# Substitutions in a minibinder against a Lactococcus ArsC/Spx/MgsR family protein

The target was an ArsC/Spx/MgsR family protein from Lactococcus.

Target sequence: MILLYYATNSLSCRKSFAWFEHHNIKTLQKRIECITQKDLIHALSLTDHGFTDILKRGDLCTVELQAIIKDILTMSFNESIELILNHPEILRVPLIIDKNKLLIGHDSEKIRIFIPKSVRKFK

Starting minibinder: GISVREILAYLAVKMPIDSKKYKNSKKEKEKEKKEAKKAMRKFIKEAKKSEGDEEKMDKAMADFKKEIKKNKIDKEVLHEVKKEVRDELLSQ

Co-folded model of the target and the binder:
Amino acid sequence: MILLYYATNSLSCRKSFAWFEHHNIKTLQKRIECITQKDLIHALSLTDHGFTDILKRGDLCTVELQAIIKDILTMSFNESIELILNHPEILRVPLIIDKNKLLIGHDSEKIRIFIPKSVRKFK
Amino acid sequence: GISVREILAYLAVKMPIDSKKYKNSKKEKEKEKKEAKKAMRKFIKEAKKSEGDEEKMDKAMADFKKEIKKNKIDKEVLHEVKKEVRDELLSQ
Repeated sequence: MILLYYATNSLSCRKSFAWFEHHNIKTLQKRIECITQKDLIHALSLTDHGFTDILKRGDLCTVELQAIIKDILTMSFNESIELILNHPEILRVPLIIDKNKLLIGHDSEKIRIFIPKSVRKFK
Repeated sequence: GISVREILAYLAVKMPIDSKKYKNSKKEKEKEKKEAKKAMRKFIKEAKKSEGDEEKMDKAMADFKKEIKKNKIDKEVLHEVKKEVRDELLSQ
């Protein structure tokens, strides 16, 4: 089951919703505020650059959120996870996870990784 | 205990890897790759033994970084090895 974490009023999230609907690909959609520790760990396990991949860039955040992101980069691993779970709005959206596939943000080419292999095969 | 997913998340967070073009010979790259895999598998082994103890995880990470520096492992090689080991562990 493809898990899609989203925020309201996000153009990138709307583009991803439309793409999955157009391709008849079922997703389980959850608000980013509802992210679990399990799903956050799962996403991080698939990143190349850790927090740089999954957190909003500072220029896209309020001064208050920029300070939180800066603190996360200097914390212990467990403390950083706890702080993210308490401030999930600092995560980039859409956050799309399925087994060993990860996409952060909408990308019209990379999102194709979620097309089922049976649909992609040529008979 | 600590899961493979938790170890890989820890690794991604504590050793983020930028890729750059590798400029050394193919033979030198394969030697570095062998050393990097050895170091990374040692880190994974120590991380599993830690059973989630963050202090032990941090020590294992420090030893891993020291080994990477000692062997002068290129970032592109480390990037490739990280992806290969991750794929291997997740396929099990």

Structures and outcomes alike were computed, so each verdict reflects a prediction and no laboratory measurement.

## The surface around target Phe77

The first candidate changed binder glutamate 54 to asparagine, and predicted affinity fell. From helix 3, Glu54 had rested against target Phe77 and Asn78, hydrogen bonding to the backbone of the former and to the latter. Asparagine kept only a hydrogen bond to Asn78, probably because the shorter, neutral side chain could not span both residues. The starting design remained the incumbent, the best so far.

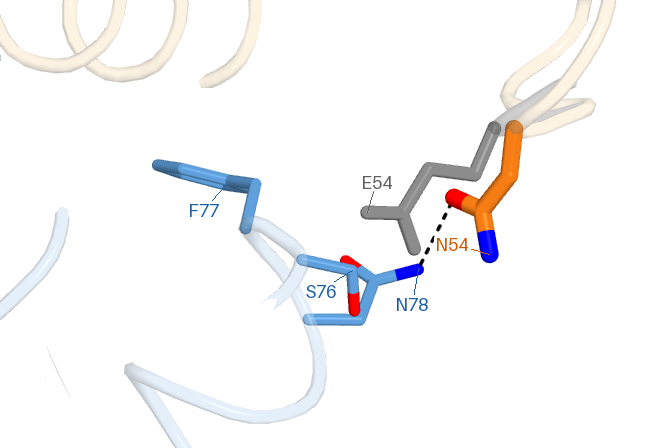
Glutamate 54 to asparagine near target Ser76, Phe77 and Asn78, with the old side chain gray, the new one orange and target residues blue. In every panel, a dashed line is a polar contact in that particular model; the description keeps to bonds found in a majority of the models.

The next candidate combined alanine 9 to leucine with glutamate 54 to threonine, and the modelled interface deteriorated sharply. Ala9, in helix 1, had nestled among target Ile41, Leu44, Ser45 and Phe77; leucine touched only Leu44. Thr54 made no stable contact, and binder Arg5, Val13 and Lys14 each lost an interaction. Leucine may have wedged the helix away, although the two substitutions could not be judged separately.

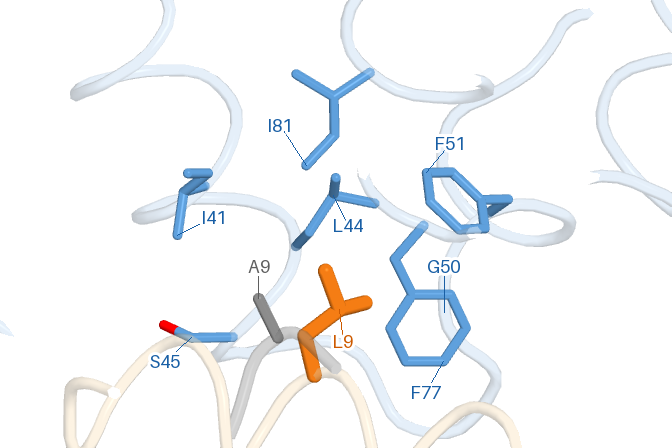
Alanine 9 to leucine, with target Ile41, Leu44, Ser45, Phe51 and Phe77.

Alanine 9 to glutamate, made alone, underperformed severely in silico. The model could no longer place the binder reliably. Alanine's methyl group had fitted a largely hydrophobic patch, where a bigger, charged side chain would probably be both crowded and deprived of water.

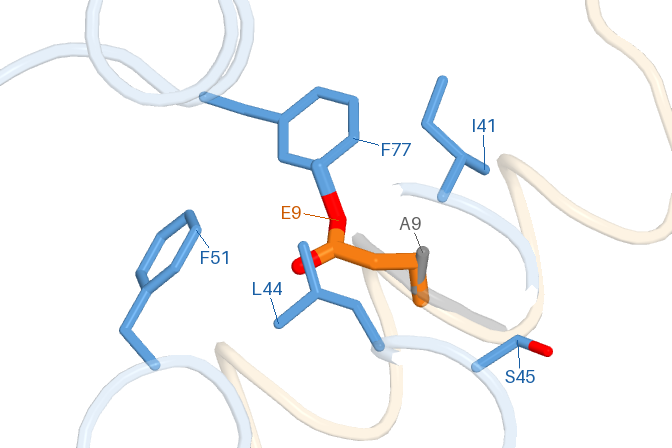
Alanine 9 to glutamate, with target Ile41, Leu44, Ser45, Phe51 and Phe77.

## The target loop around Asp48

Alanine 60 to leucine was paired with lysine 82 to tyrosine, and predicted affinity rose. Position 60, in helix 3, had no stable target contact with either side chain. In helix 4, Lys82 had hydrogen bonded to the backbone of target Asp48, whereas tyrosine only grazed Ser45, Thr47 and Asp48. Binder His79 settled against target His49, binder Pro16 and Ile17 lost interactions with that histidine, and Ala9 lost target Ile41. These shifts did not explain the gain, and neither substitution could be credited alone. Both were carried forward in the new incumbent.

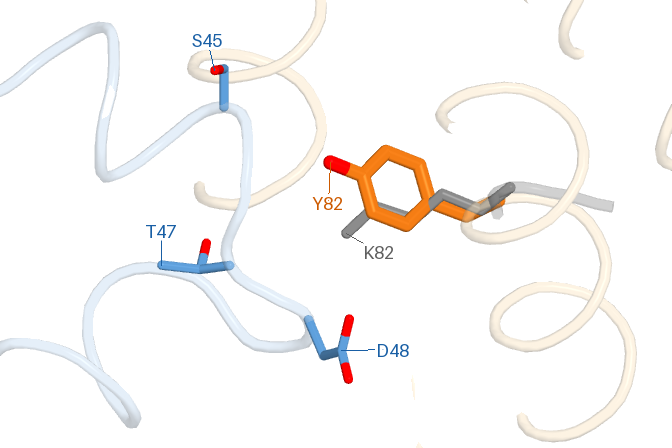
Lysine 82 to tyrosine, with target Ser45, Thr47 and Asp48.

With alanine 9 to aspartate and arginine 86 to leucine, predicted affinity fell steeply. No dependable binding arrangement emerged. Arg86, in helix 4, had formed a salt bridge with target Asp48 and hydrogen bonds to the backbone of Leu46 and Thr47, which a leucine side chain cannot supply. Aspartate also brought charge to the patch that held Ala9, so either change might have been responsible.

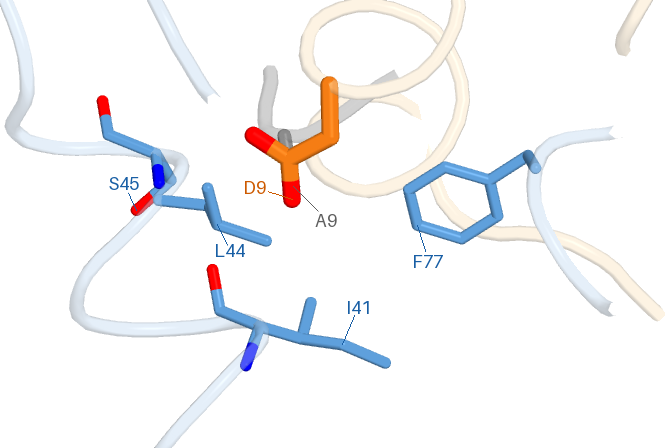
Alanine 9 to aspartate, with target Ile41, Leu44, Ser45 and Phe77.

Changing only arginine 86 to glutamate made the modelled interface deteriorate greatly. Glutamate merely brushed target Ser45 and Leu46, and binder Glu54 lost its hydrogen bonds to the backbone of target Phe77 and Asn78. Binder Lys83 took up a salt bridge with Asp48, without rescuing the candidate. An acid was probably ill suited to facing both an aspartate and backbone carbonyl oxygens.

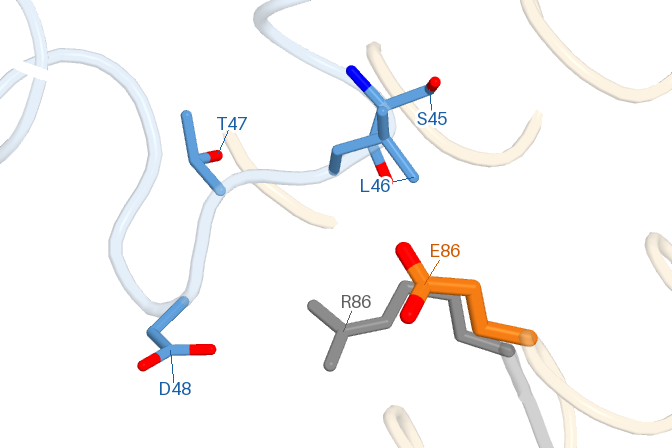
Arginine 86 to glutamate, with target Ser45, Leu46, Thr47 and Asp48.

Arginine 86 to histidine underperformed the incumbent in silico. The ring made only glancing contact with target Ser45, Leu46 and Asn100. Other contacts shifted, with binder His79 gaining a hydrogen bond to target Asp48 and Ala9 trading target Phe77 for Ile41. Short and mostly neutral, histidine plausibly avoided glutamate's repulsion while lacking arginine's reach and charge.

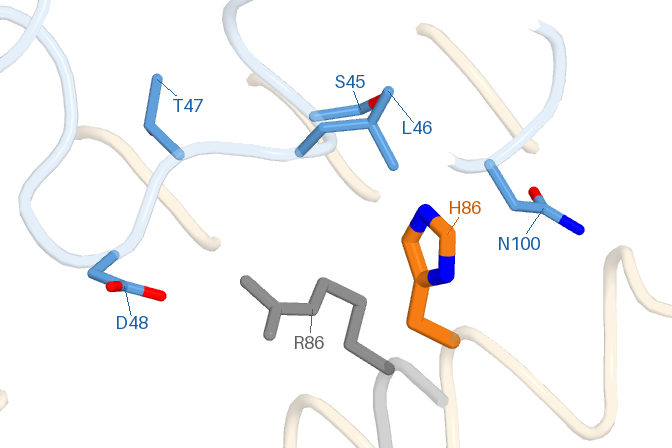
Arginine 86 to histidine, with target Ser45, Leu46, Thr47, Asp48 and Asn100.

## Helix 1 and the loop that follows it

Alanine 9 to aspartate was then tried by itself, and predicted affinity dropped heavily. Alanine's packing against target Leu44, Ser45 and Phe77 gave way to an uncertain placement of the whole binder. Aspartate was therefore enough to disrupt the model even with Arg86 present, likely because burying a carboxylate is costly.

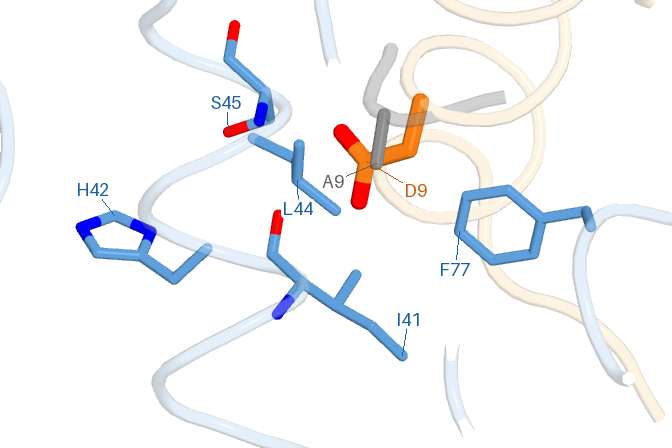
Alanine 9 to aspartate, with target Ile41, His42, Leu44, Ser45 and Phe77.

A candidate carrying valine 13 to arginine and serine 19 to glycine performed about level with the incumbent in silico. Val13 had packed against target Leu44, Phe51 and Phe77. Arginine kept the aromatic contacts, gave up Leu44 and hydrogen bonded to the backbone of Ile72, Leu73 and Met75. Meanwhile, binder Lys14 lost target Met75 and Phe77, and Ala9 lost Ser45, so gains and losses may have cancelled. Loop position 19 had no stable contact before or after. Neither substitution was kept.

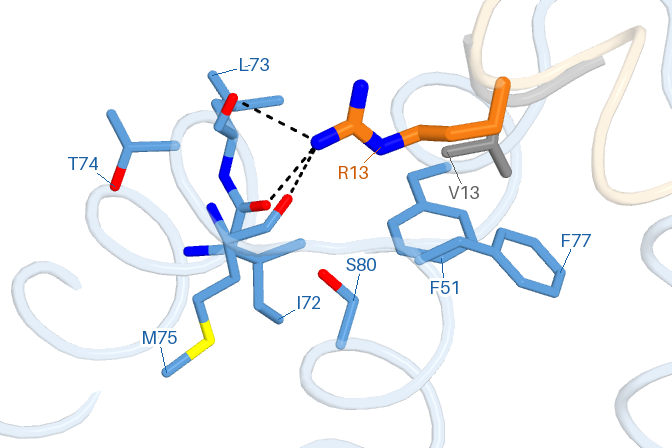
Valine 13 to arginine, with target Phe51, Ile72, Leu73, Met75 and Phe77.

After isoleucine 17 to alanine, the modelled interface improved. This loop residue had leaned on target His49, and alanine had no lasting contact at all. Elsewhere, binder Ala9 regained target Ile41, and Tyr82 formed a hydrogen bond to the backbone of target Ser45. Trimming the loop side chain may have let both helices seat better, an indirect explanation at best. Ala17 joined Leu60 and Tyr82 in the new incumbent.

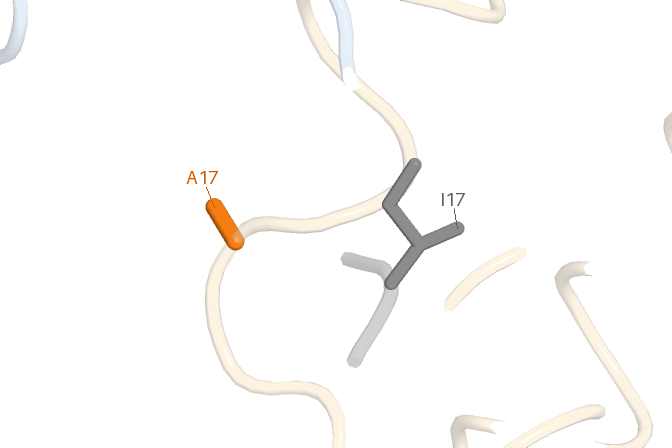
Isoleucine 17 to alanine, with the old binder laid onto the new pose and no target residue near enough to draw.

## Both sides of the target's Asp48 to Gly50 stretch

Alanine 12 to tyrosine together with lysine 83 to tyrosine underperformed by a wide margin in silico. The binder's position became unreliable. Ala12, in helix 1, had shared a backbone-to-backbone hydrogen bond with target Gly50, while Lys83, in helix 4, had lain against Asp48. A backbone bond demands a close approach that an aromatic ring could obstruct, but this pair did not isolate the cause.

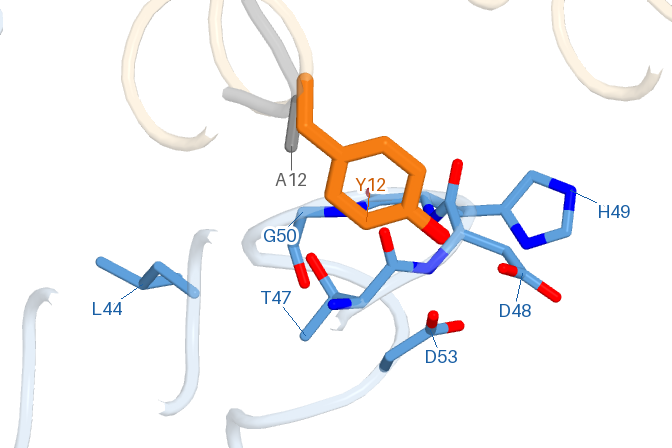
Alanine 12 to tyrosine, with the variant laid onto the earlier design's pose near target Leu44, Asp48, His49 and Gly50.

Lysine 83 to leucine left predicted affinity essentially unchanged. Leucine lay against target Asp48 as lysine had, suggesting that positive charge was dispensable here. Binder His79 gained a hydrogen bond to the Asp48 backbone, while Tyr82 lost its bond to target Ser45 and Arg86 its packing on Leu46. Lys83 stayed.

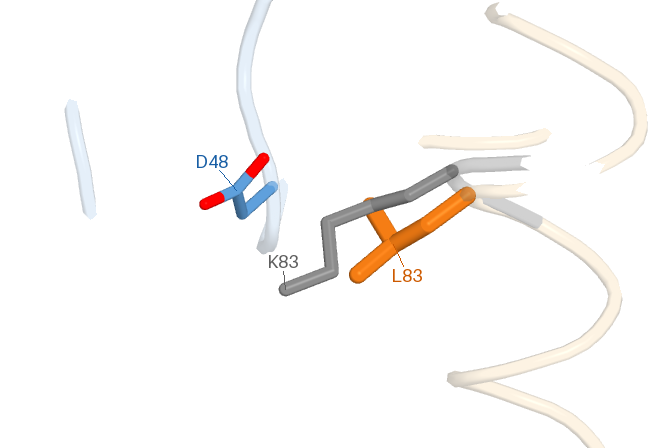
Lysine 83 to leucine, with target Asp48.

On changing alanine 12 to tryptophan, the modelled interface deteriorated drastically. The model found no trustworthy arrangement to replace the one bonded to target Gly50. A large ring at position 12 thus sufficed, supporting the inference that the two backbones left little room between them.

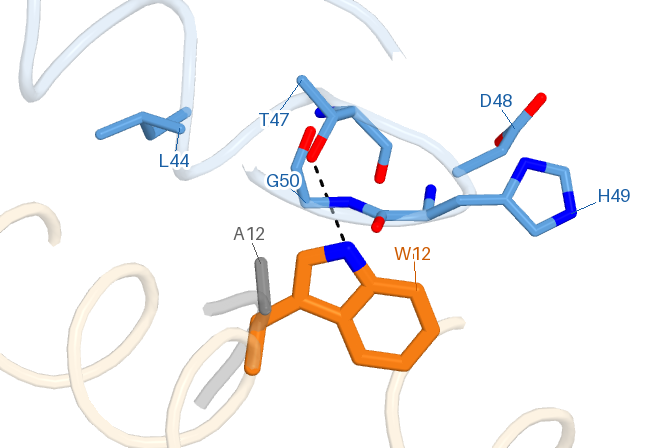
Alanine 12 to tryptophan, with target Leu44, Thr47, Asp48, His49 and Gly50.

## Flanking contacts on helices 1 and 4

Lysine 14 to arginine roughly matched the incumbent in silico. Lysine had hydrogen bonded to the backbone of target Met75 and packed against Phe77, whereas arginine only skimmed Phe77. Those lysine contacts apparently contributed little, but arginine offered no advantage and was not adopted.

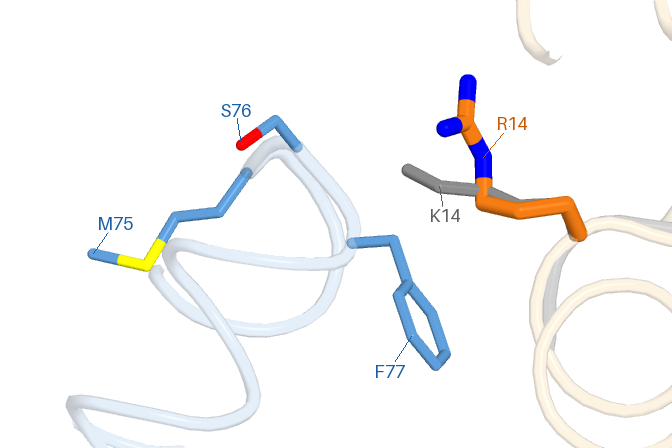
Lysine 14 to arginine, with target Met75, Ser76 and Phe77.

The modelled interface held about steady with tyrosine 82 to leucine. Leucine could not keep the hydrogen bond to the target Ser45 backbone and lightly touched Thr47 and Asp48. Binder His79 gained a bond to the Asp48 backbone, while Arg5, Ala9 and Lys83 each lost some packing. Tyr82 was retained, although its hydroxyl seemed inessential.

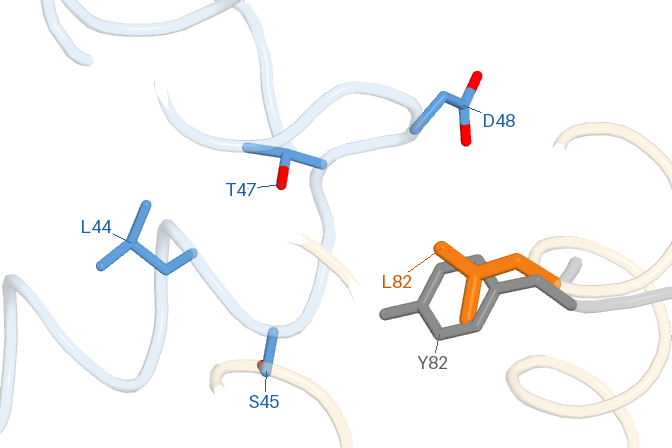
Tyrosine 82 to leucine, with target Leu44, Ser45, Thr47 and Asp48.

## The hydrophobic patch beneath helix 1

Alanine 9 to aspartate, now made in the incumbent carrying Ala17, again sent predicted affinity far down. Alanine had contacted target Ile41, Leu44, Ser45 and Phe77, and with aspartate the binder could not be placed with any certainty. The altered loop had evidently made this site no more tolerant of an acid.

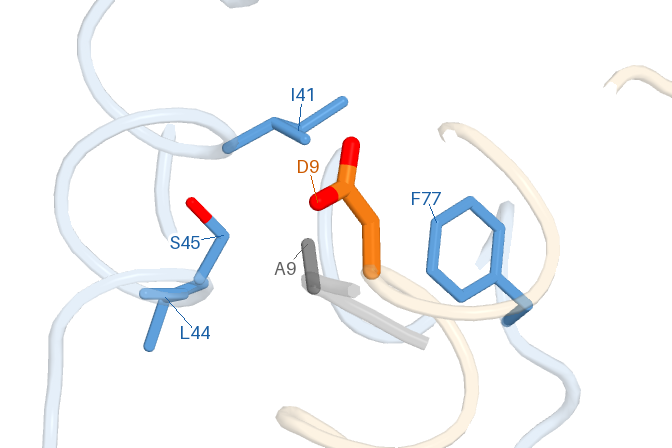
Alanine 9 to aspartate, with target Ile41, Leu44, Ser45 and Phe77.

Valine 13 to arginine, this time alone, underperformed in silico. Arginine again reached the backbone of target Ile72, Leu73 and Met75, and it packed against Phe51, Leu73 and Phe77. As before, it abandoned Leu44, and binder Ala9 and Lys14 lost contacts. Extra hydrogen bonds apparently did no better than a compact hydrophobic fit. The earlier, neutral candidate differed at both positions 17 and 19, so the reason for the different outcomes remained open.

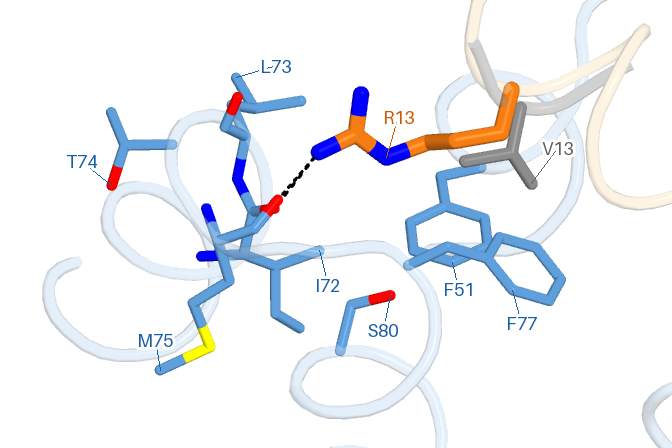
Valine 13 to arginine, with target Phe51, Ile72, Leu73, Met75 and Phe77.

## Helix 4 along target Leu46 to His49

Arginine 86 to glutamate was repeated in the current incumbent, and the modelled interface deteriorated severely. Arginine had packed against target Leu46, bonded to the Leu46 and Thr47 backbone, and paired with Asp48. With glutamate, no credible binding arrangement was found, consistent with this loop needing a positively charged hydrogen bond donor.

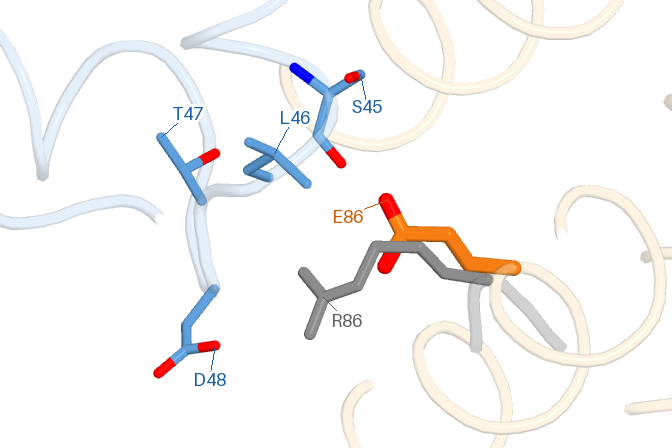
Arginine 86 to glutamate, with target Ser45, Leu46, Thr47 and Asp48.

Predicted affinity scarcely moved with histidine 79 to arginine. Arginine preserved the packing against target His49 and added a hydrogen bond to the Asp48 backbone. The additional bond brought no clear benefit, perhaps because water competed for it, and His79 stayed.

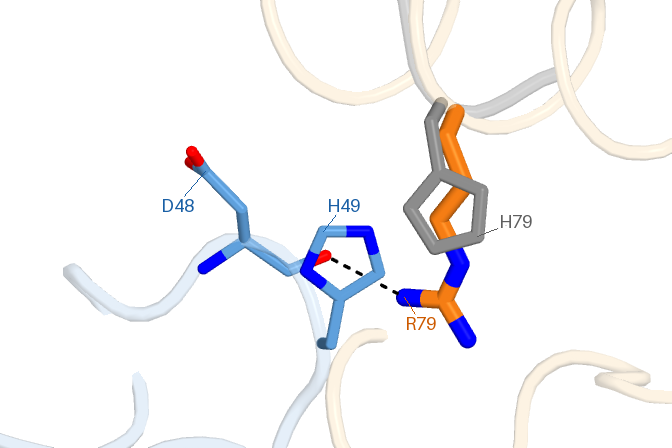
Histidine 79 to arginine, with target Asp48 and His49.

## What the target favored

The best design carried isoleucine 17 to alanine, alanine 60 to leucine and lysine 82 to tyrosine. It far outperformed the starting design in silico, and its interface was predicted with confidence.

Final sequence: GISVREILAYLAVKMPADSKKYKNSKKEKEKEKKEAKKAMRKFIKEAKKSEGDEEKMDKLMADFKKEIKKNKIDKEVLHEVYKEVRDELLSQ

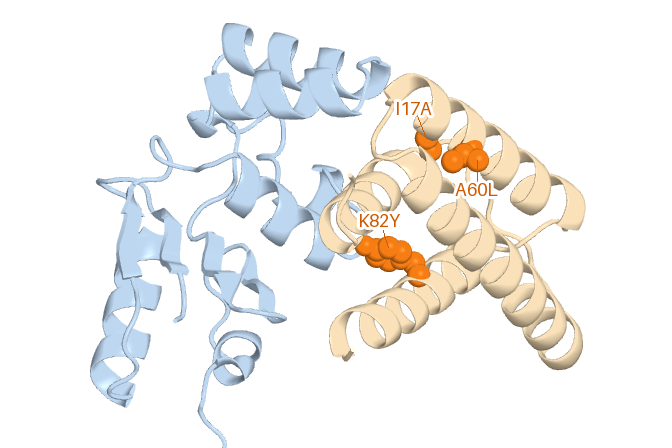
The whole final complex, with the target pale blue, the binder pale orange and side chains that differ from the start as orange spheres.

The predictions favored a close fit of binder helix 1: a small, nonpolar Ala9 against target Ile41, Leu44, Ser45 and Phe77, a small Ala12 beside Gly50, and a compact, hydrophobic Val13 against Leu44, Phe51 and Phe77. They also favored the long, positive Arg86 at the target's Leu46 to Asp48 loop, and Glu54 reaching Ser76, Phe77 and Asn78. Binder Arg5 contacted target His42, Ser45, Lys99 and Asn100, but its importance went untested.

Away from these anchors, the predictions preferred alanine to isoleucine at binder position 17, and favored Leu60 and Tyr82 as a pair. Positions 14, 79, 82 and 83 each tolerated a replacement. The substitutions to avoid, by these computed outcomes, were acids and probably bulk at position 9, large rings at 12, arginine at 13, shorter side chains at 54, and loss or reversal of the positive charge at 86.